GrpE from Actinomycetes is a nucleotide exchange factor, a protein that helps the chaperone DnaK release ADP. Its site in this study joined a highly charged helical patch to a group of strands carrying both acidic and nonpolar side chains.

The target sequence, possibly a single domain, was: MIAKAAAWWRQMRRGRGETPPDPERDLLVAAMIDIGDRLRDRDPALWKRLNRHLGEVGVECVIVDGQPYDERLHDAVGREPTADPDLQKTVASTERAGYVDRGRVLRLPEVMVFRTEGIGDDG

The starting design, a minibinder of 69 residues, was: MDLRERYAGETPVEFRLALVRMLRALGSDEETPELRARREELIARFAQPGYELTDEDYRAAQEVVDALA

Here is the predicted structure of the unmutated complex.
Amino acid sequence: MIAKAAAWWRQMRRGRGETPPDPERDLLVAAMIDIGDRLRDRDPALWKRLNRHLGEVGVECVIVDGQPYDERLHDAVGREPTADPDLQKTVASTERAGYVDRGRVLRLPEVMVFRTEGIGDDG
Amino acid sequence: MDLRERYAGETPVEFRLALVRMLRALGSDEETPELRARREELIARFAQPGYELTDEDYRAAQEVVDALA
Repeated sequence: MIAKAAAWWRQMRRGRGETPPDPERDLLVAAMIDIGDRLRDRDPALWKRLNRHLGEVGVECVIVDGQPYDERLHDAVGREPTADPDLQKTVASTERAGYVDRGRVLRLPEVMVFRTEGIGDDG
Repeated sequence: MDLRERYAGETPVEFRLALVRMLRALGSDEETPELRARREELIARFAQPGYELTDEDYRAAQEVVDALA
């Protein structure tokens, strides 16, 4: 289950220098991602289908709910309190999906992170 | 769409955060000012870190979703 982060890292390194720039494709990919962000919560079946099509051309959707928080791979946008030490510093929710295009990171997933109320760990 | 069925299996925190995203996504230019005010009030309330939904909150959210979806 945690292998997604490791696989993502390997894809990032492999994609370096693999494909020449294609700005029109990049614009279309960005537009599909933007449309998908608007669909995700209203029509999850259609969002899943959109992501399948993006995946067919090498654009992978990244959802990291429940994974350990890793500041190199996740963009923390908020915190959720928890009294459960097993949840401390895990992803409570992926608020906006991350995307990787054939190893190139387009954006990190934006996440809410579980935090215990405690001393000095105020990221 | 029944919110409890849609988010079955989610923890209370997961459900609340998903509901906030849904309520934000439902906004449109065709929304009445009354529905917008109700939707925005629920978003502000539910987005508070650590907030716990009550049965009344669930019913209020369901009403807004039913009206806009």

All structures and binding effects described here were inferred by computation rather than observed.

The binder engaged GrpE mainly through its second helix. Val13, Arg16 and Leu17 of that helix faced the target's strands, Met22, Ala25 and Leu26 faced the helical patch, and Arg21 spanned the two. Arg6 in the binder's first helix and Gly50 in a loop completed the interface. Each round introduced mutations into the current lead, initially the starting design.

Round 1 tested Arg21Lys, and predicted binding deteriorated sharply. The arginine had formed salt bridges with the target's Asp41 and Glu95 and a hydrogen bond with Ser93, despite lying near the positive Arg40. The lysine variant could not be placed reliably on GrpE. Charge alone was apparently insufficient, perhaps because a single amino group cannot reach as many partners as a broad guanidinium group.

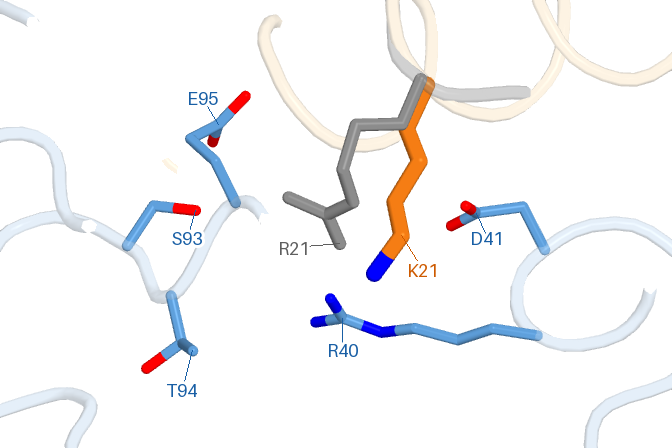
Arg21Lys laid onto the earlier pose, with the old side chain gray, the new one orange, and target Arg40, Asp41, Ser93, Thr94 and Glu95 blue. The close-ups each come from a single predicted structure, whose polar contacts are dashed; some don't hold up in repeat predictions, and the text doesn't count them.

In round 2, the binder carrying Arg16Asn was computed to bind far less favorably than the current lead. Arg16 had made a salt bridge with Glu80 on a target strand. Asparagine is shorter and neutral, so loss of that pairing was a likely cause, although no dependable model of the complex emerged.

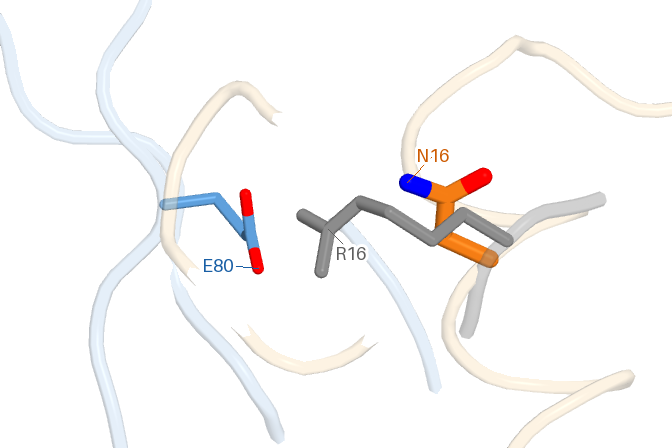
Arg16Asn laid onto the earlier pose, with target Glu80.

With Arg6Phe, in round 3, the complex was predicted to form far less readily. Arg6 had donated a hydrogen bond to the backbone of the target's Asp41 and rested against Pro44. A phenyl ring can lie against proline but cannot supply that bond, which may explain why the variant's position was uncertain.

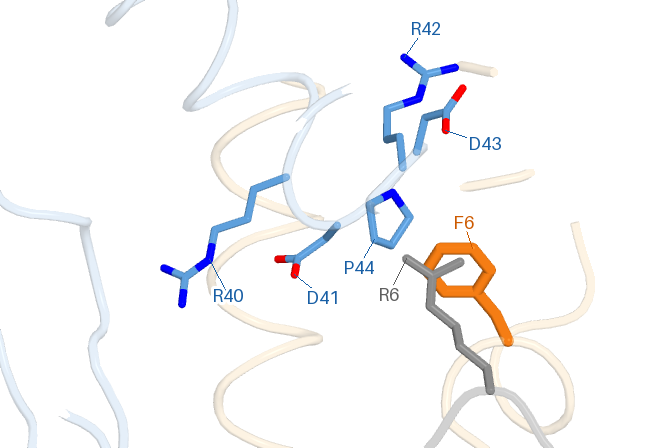
Arg6Phe with target residues Arg40 through Pro44.

Round 4 set Leu26Trp against the current lead, and the prediction was worse. Like leucine, tryptophan lay against the target's Arg42, and it added a hydrogen bond to the backbone of Asp41. Elsewhere, however, the binder's Glu14 came near the target's Asp65. That repulsion, or the difficulty of accommodating a large ring, may have outweighed the new bond. The starting design remained the lead.

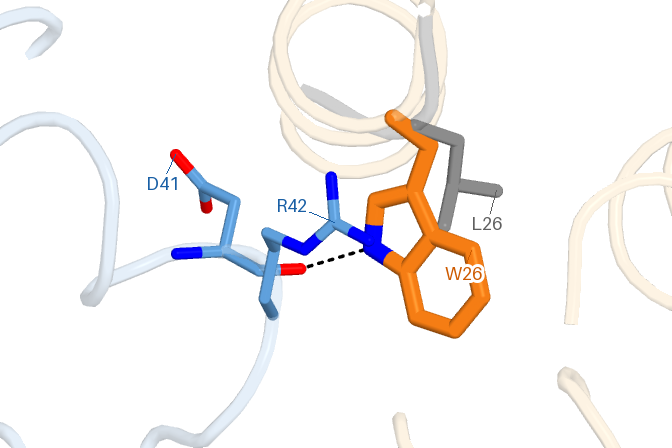
Leu26Trp with target Asp41 and Arg42.

Round 5 combined Glu14Ala and Met22Leu, and predicted binding improved. Glu14 had only grazed the target's Ala92, and alanine made no lasting contact. Met22 had touched the target's Asp41, whereas leucine reached both Asp41 and Arg42. A branched side chain may have fitted their hydrocarbon portions better, and removing a carboxylate may have suited the acidic surroundings, but the effects were not separated. Both mutations were carried forward.

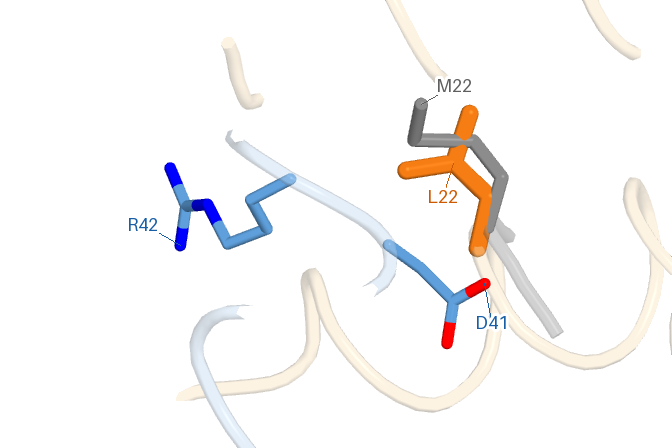
Met22Leu with target Asp41 and Arg42.

In round 6, the Arg21Leu binder compared very unfavorably with the current lead in modelled binding. Arginine had lain against the target's Arg40, Asp41 and Glu95 while maintaining its salt bridges and its hydrogen bond to Ser93. Leucine removed the nearby like charge but offered nothing to the polar partners, a probable reason that no clear binding arrangement was found.

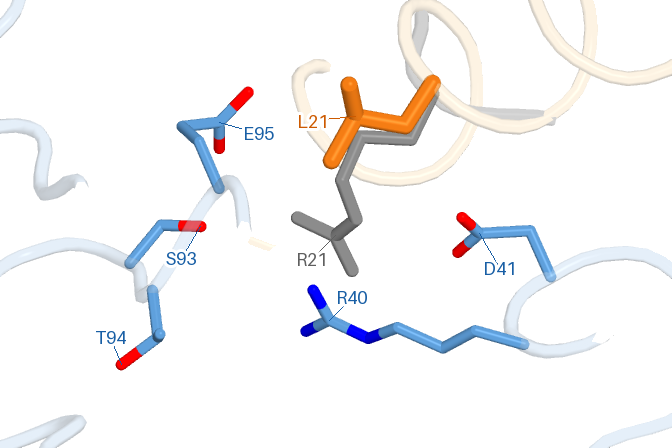
Arg21Leu laid onto the earlier pose, with target Arg40, Asp41 and Ser93 through Glu95.

After Arg21Ser and Leu26Ile in round 7, the complex was expected to assemble much less readily. Its geometry was unresolved, but serine was presumably too short to link the target's Asp41 and Glu95. That loss could have masked any effect of reshaping the side chain that faced the target's Arg42.

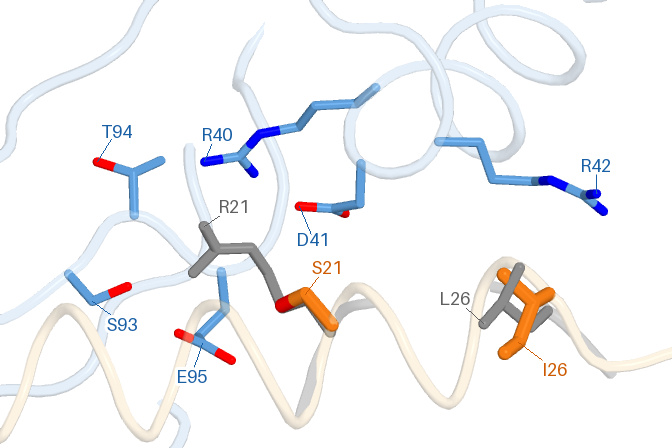
Arg21Ser and Leu26Ile laid onto the earlier pose, with target Arg40 through Arg42 and Ser93 through Glu95.

Round 8 compared Val13Asn with the current lead, and the computed result was far worse. Valine had fitted against the target's Glu80 and Phe114, while asparagine retained only Phe114. An amide is costly to withdraw from water without hydrogen bonds in return, so this spot beside an aromatic ring seemed better suited to a nonpolar group.

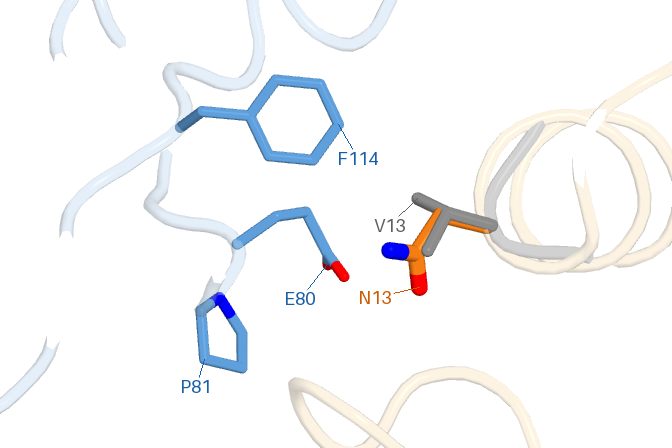
Val13Asn with target Glu80, Pro81 and Phe114.

For the Pro49Asp variant of round 9, predicted binding fell steeply. This loop proline had only brushed the target's Arg79, Glu80 and Pro81. Aspartate settled against Pro81, but the binder's Leu17 lost its contact with Glu80. Proline may have shaped the loop that presented neighboring Gly50 to the target, and a new negative charge near Glu80 may also have been unwelcome.

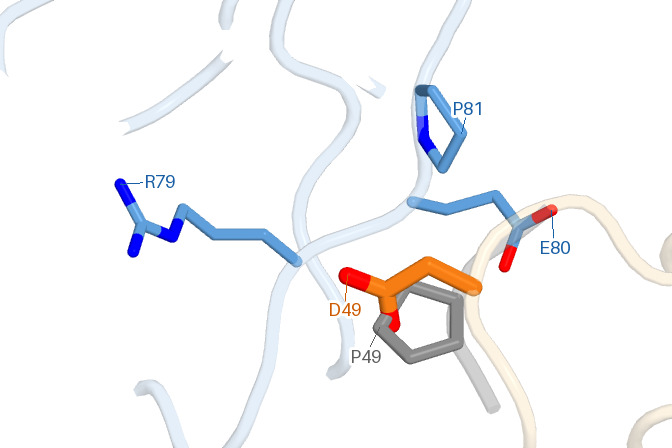
Pro49Asp with target Arg79, Glu80 and Pro81.

In round 10, the binder bearing Leu22Arg and Leu26Gln was computed to bind much less favorably than the current lead. Arg22 preserved leucine's contacts with the target's Asp41 and Arg42 and added a hydrogen bond to the Asp41 backbone, but it put positive charge beside Arg42. Gln26 exchanged packing against Arg42 for a hydrogen bond to it. The new bonds, which must compete with water, apparently did not repay the repulsion and the loss of nonpolar surface.

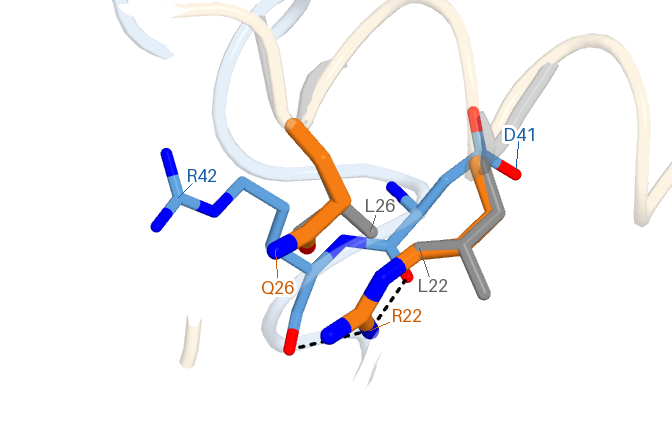
Leu22Arg and Leu26Gln with target Asp41 and Arg42.

With Val13Ile, Arg21Ile and Pro49Gly in round 11, complex formation was predicted to be far more difficult. No trustworthy placement was obtained. Isoleucine could not reproduce the polar network of Arg21, which offered the simplest explanation, although extra bulk beside the target's Phe114 and a more flexible binder loop could also have contributed.

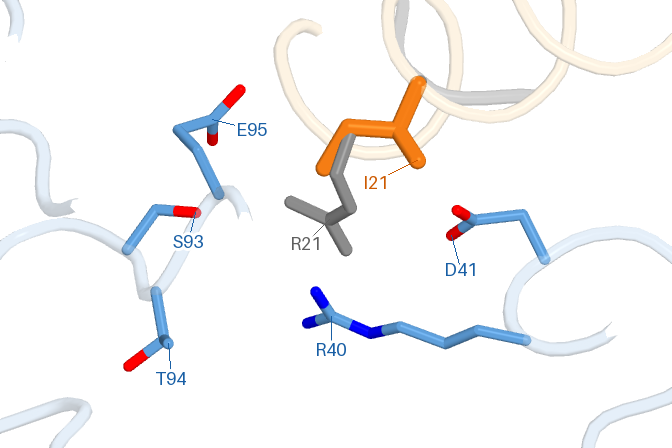
Arg21Ile laid onto the earlier pose, with target Arg40, Asp41 and Ser93 through Glu95.

Round 12 weighed Arg16Phe against the current lead, and modelled binding was much worse. Phenylalanine could not form the salt bridge to the target's Glu80, and the binder's orientation became uncertain. A large nonpolar residue had now fared as poorly as a small polar one, suggesting that this position needed positive charge within reach of the glutamate.

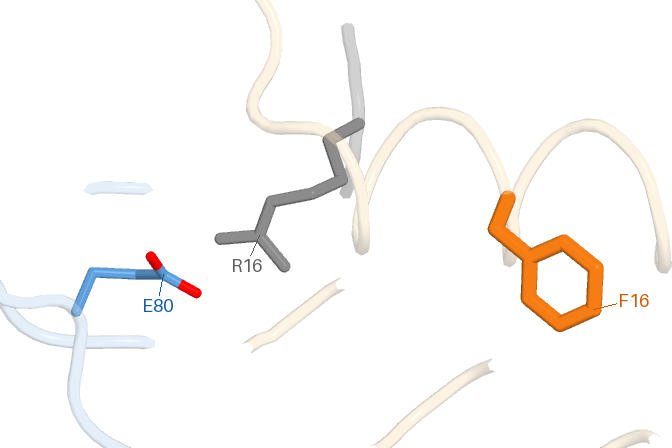
Arg16Phe laid onto the earlier pose, with target Glu80.

Round 13 paired Arg16Ile with Gly50Ala, and predicted binding weakened greatly. Both original residues had engaged the target's Glu80, one through a salt bridge and the other through a backbone hydrogen bond. Isoleucine removed the charge, and alanine may have disfavored a loop conformation open to glycine. Without a reliable structure or a separate test, the cost of the alanine remained unknown.

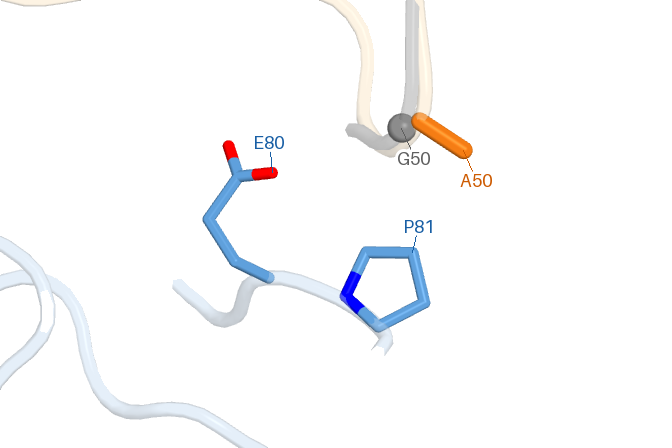
Gly50Ala laid onto the earlier pose, with target Glu80 and Pro81.

In round 14, the binder carrying Leu35Gln was computed to bind more favorably than the current lead. This position lay in the third helix, and neither residue made persistent contact with GrpE, so the contacts did not explain the gain. The mutation was retained alongside Glu14Ala and Met22Leu.

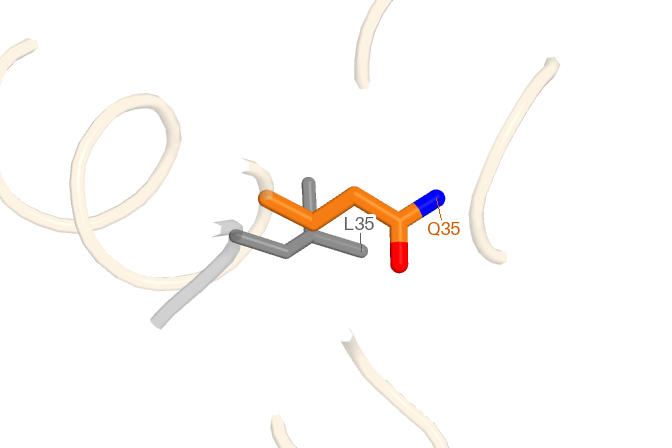
Leu35Gln, with no target residue close enough to be drawn.

After Arg21Ser, Leu26Glu and Gly50Met in round 15, the complex was expected to form much less readily. The mutations affected the bridge between the target's Asp41 and Glu95, the packing against Arg42, and the loop that bonded to Glu80. Glutamate might in principle have paired with Arg42, but no credible arrangement emerged to show it. Loss of the binder's Arg21 was probably damaging enough by itself.

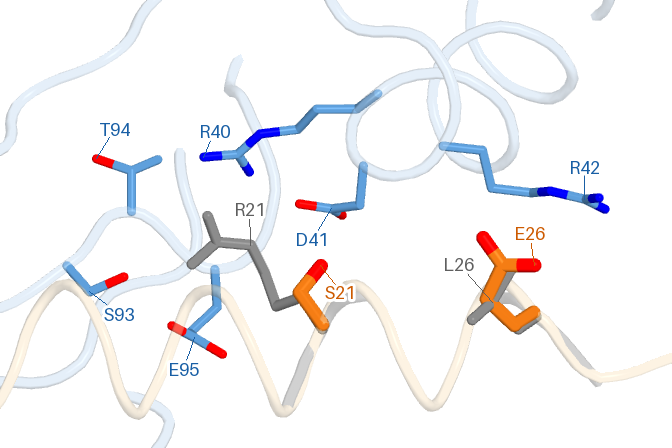
Arg21Ser and Leu26Glu laid onto the earlier pose, with target Arg40 through Arg42 and Ser93 through Glu95.

Round 16 set Arg6Gln, Leu17Phe and Leu22Asp against the current lead, and the prediction was far worse. Arg6 had bonded to the backbone of the target's Asp41, Leu17 had touched its Ser93 and Met112, and Leu22 had covered its Asp41 and Arg42. The new contacts could not be established. Placing a carboxylate beside Asp41 and removing Arg6 were both plausible liabilities, but no single mutation could be blamed.

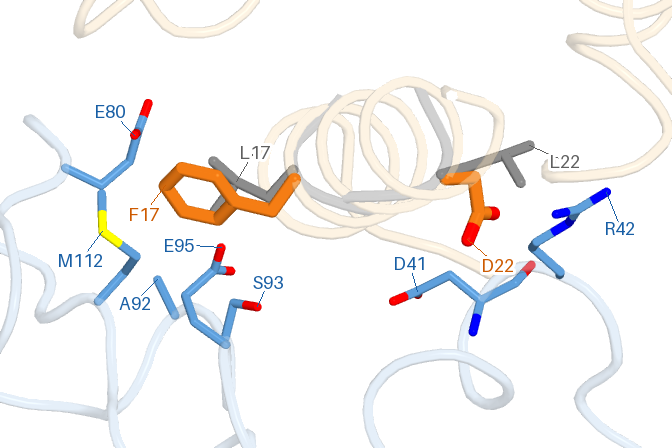
Leu17Phe and Leu22Asp with target residues including Asp41, Arg42, Glu80, Ser93 and Met112.

Round 17 combined Leu17Phe, Glu52Arg and Tyr58Arg, and predicted binding improved. Phenylalanine kept the contacts with the target's Ser93 and Met112 and also reached Glu80, which leucine no longer touched in the current lead. The binder's Arg21 regained packing against the target's Arg40, while Leu22 drew away from Arg42. Neither Arg52 in the loop nor Arg58 in the fourth helix contacted GrpE steadily, though their charge may have complemented the acidic site from a distance. The ring may have filled the interface better, but its contribution was not isolated. Its presence here did suggest that the setback in round 16 owed more to the other two mutations made then. All three changes were kept.

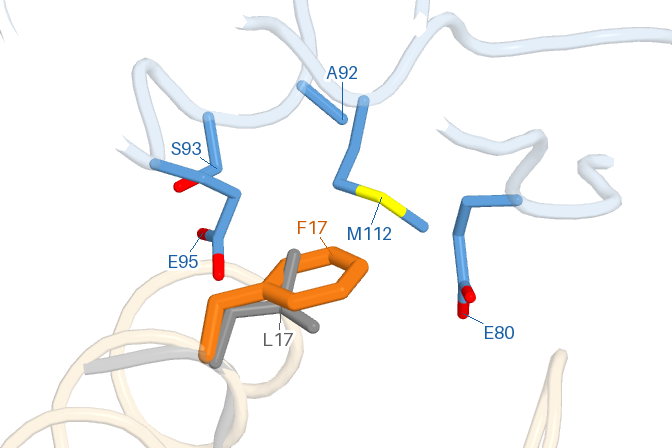
Leu17Phe with target Glu80, Ala92, Ser93, Glu95 and Met112.

The best design overall thus carried Glu14Ala, Leu17Phe, Met22Leu, Leu35Gln, Glu52Arg and Tyr58Arg. It was predicted to bind far better than the starting design, and its interface was modelled with confidence.

Its sequence was: MDLRERYAGETPVAFRFALVRLLRALGSDEETPEQRARREELIARFAQPGYRLTDEDRRAAQEVVDALA

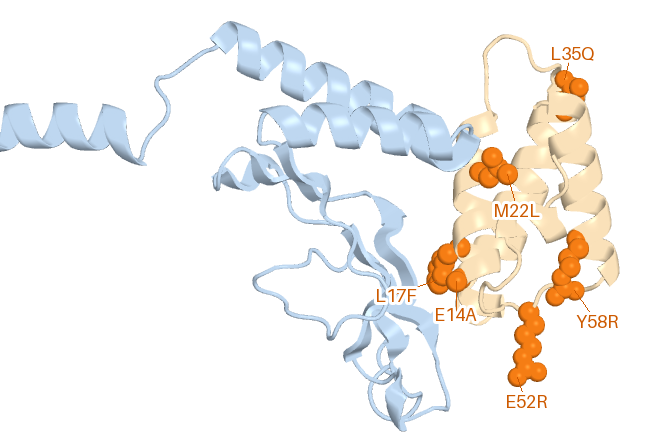
The final complex, with GrpE pale blue, the binder pale orange, and side chains that differ from the start shown as orange spheres.

Above all, the predictions favored three arginines on the binder. Arg21 joined the target's Asp41, Ser93 and Glu95, and even lysine did not substitute for it. Arg16 paired with the target's Glu80, and Arg6 bonded to its Asp41 backbone while resting on Pro44. Around these anchors, the preferred binder side chains were nonpolar: valine at position 13 against Glu80 and Phe114, leucine or phenylalanine at 17 over Ser93 and Met112, and leucines at 22 and 26 against Asp41 and Arg42. The binder's Ala25 also touched Arg42 but was never varied. Its loop fared best with Pro49 and Gly50 intact, although glycine was only ever replaced together with an anchoring arginine.

The predictions disfavored removing any of those arginines, placing asparagine at binder position 13 or aspartate at 49, and enlarging position 26 to tryptophan. Combinations that put polar or charged residues at 22 and 26 also fared poorly, even when they added hydrogen bonds. The computed gains came from designs that preserved the arginine network while adjusting the nonpolar packing beside it or changing residues outside the interface.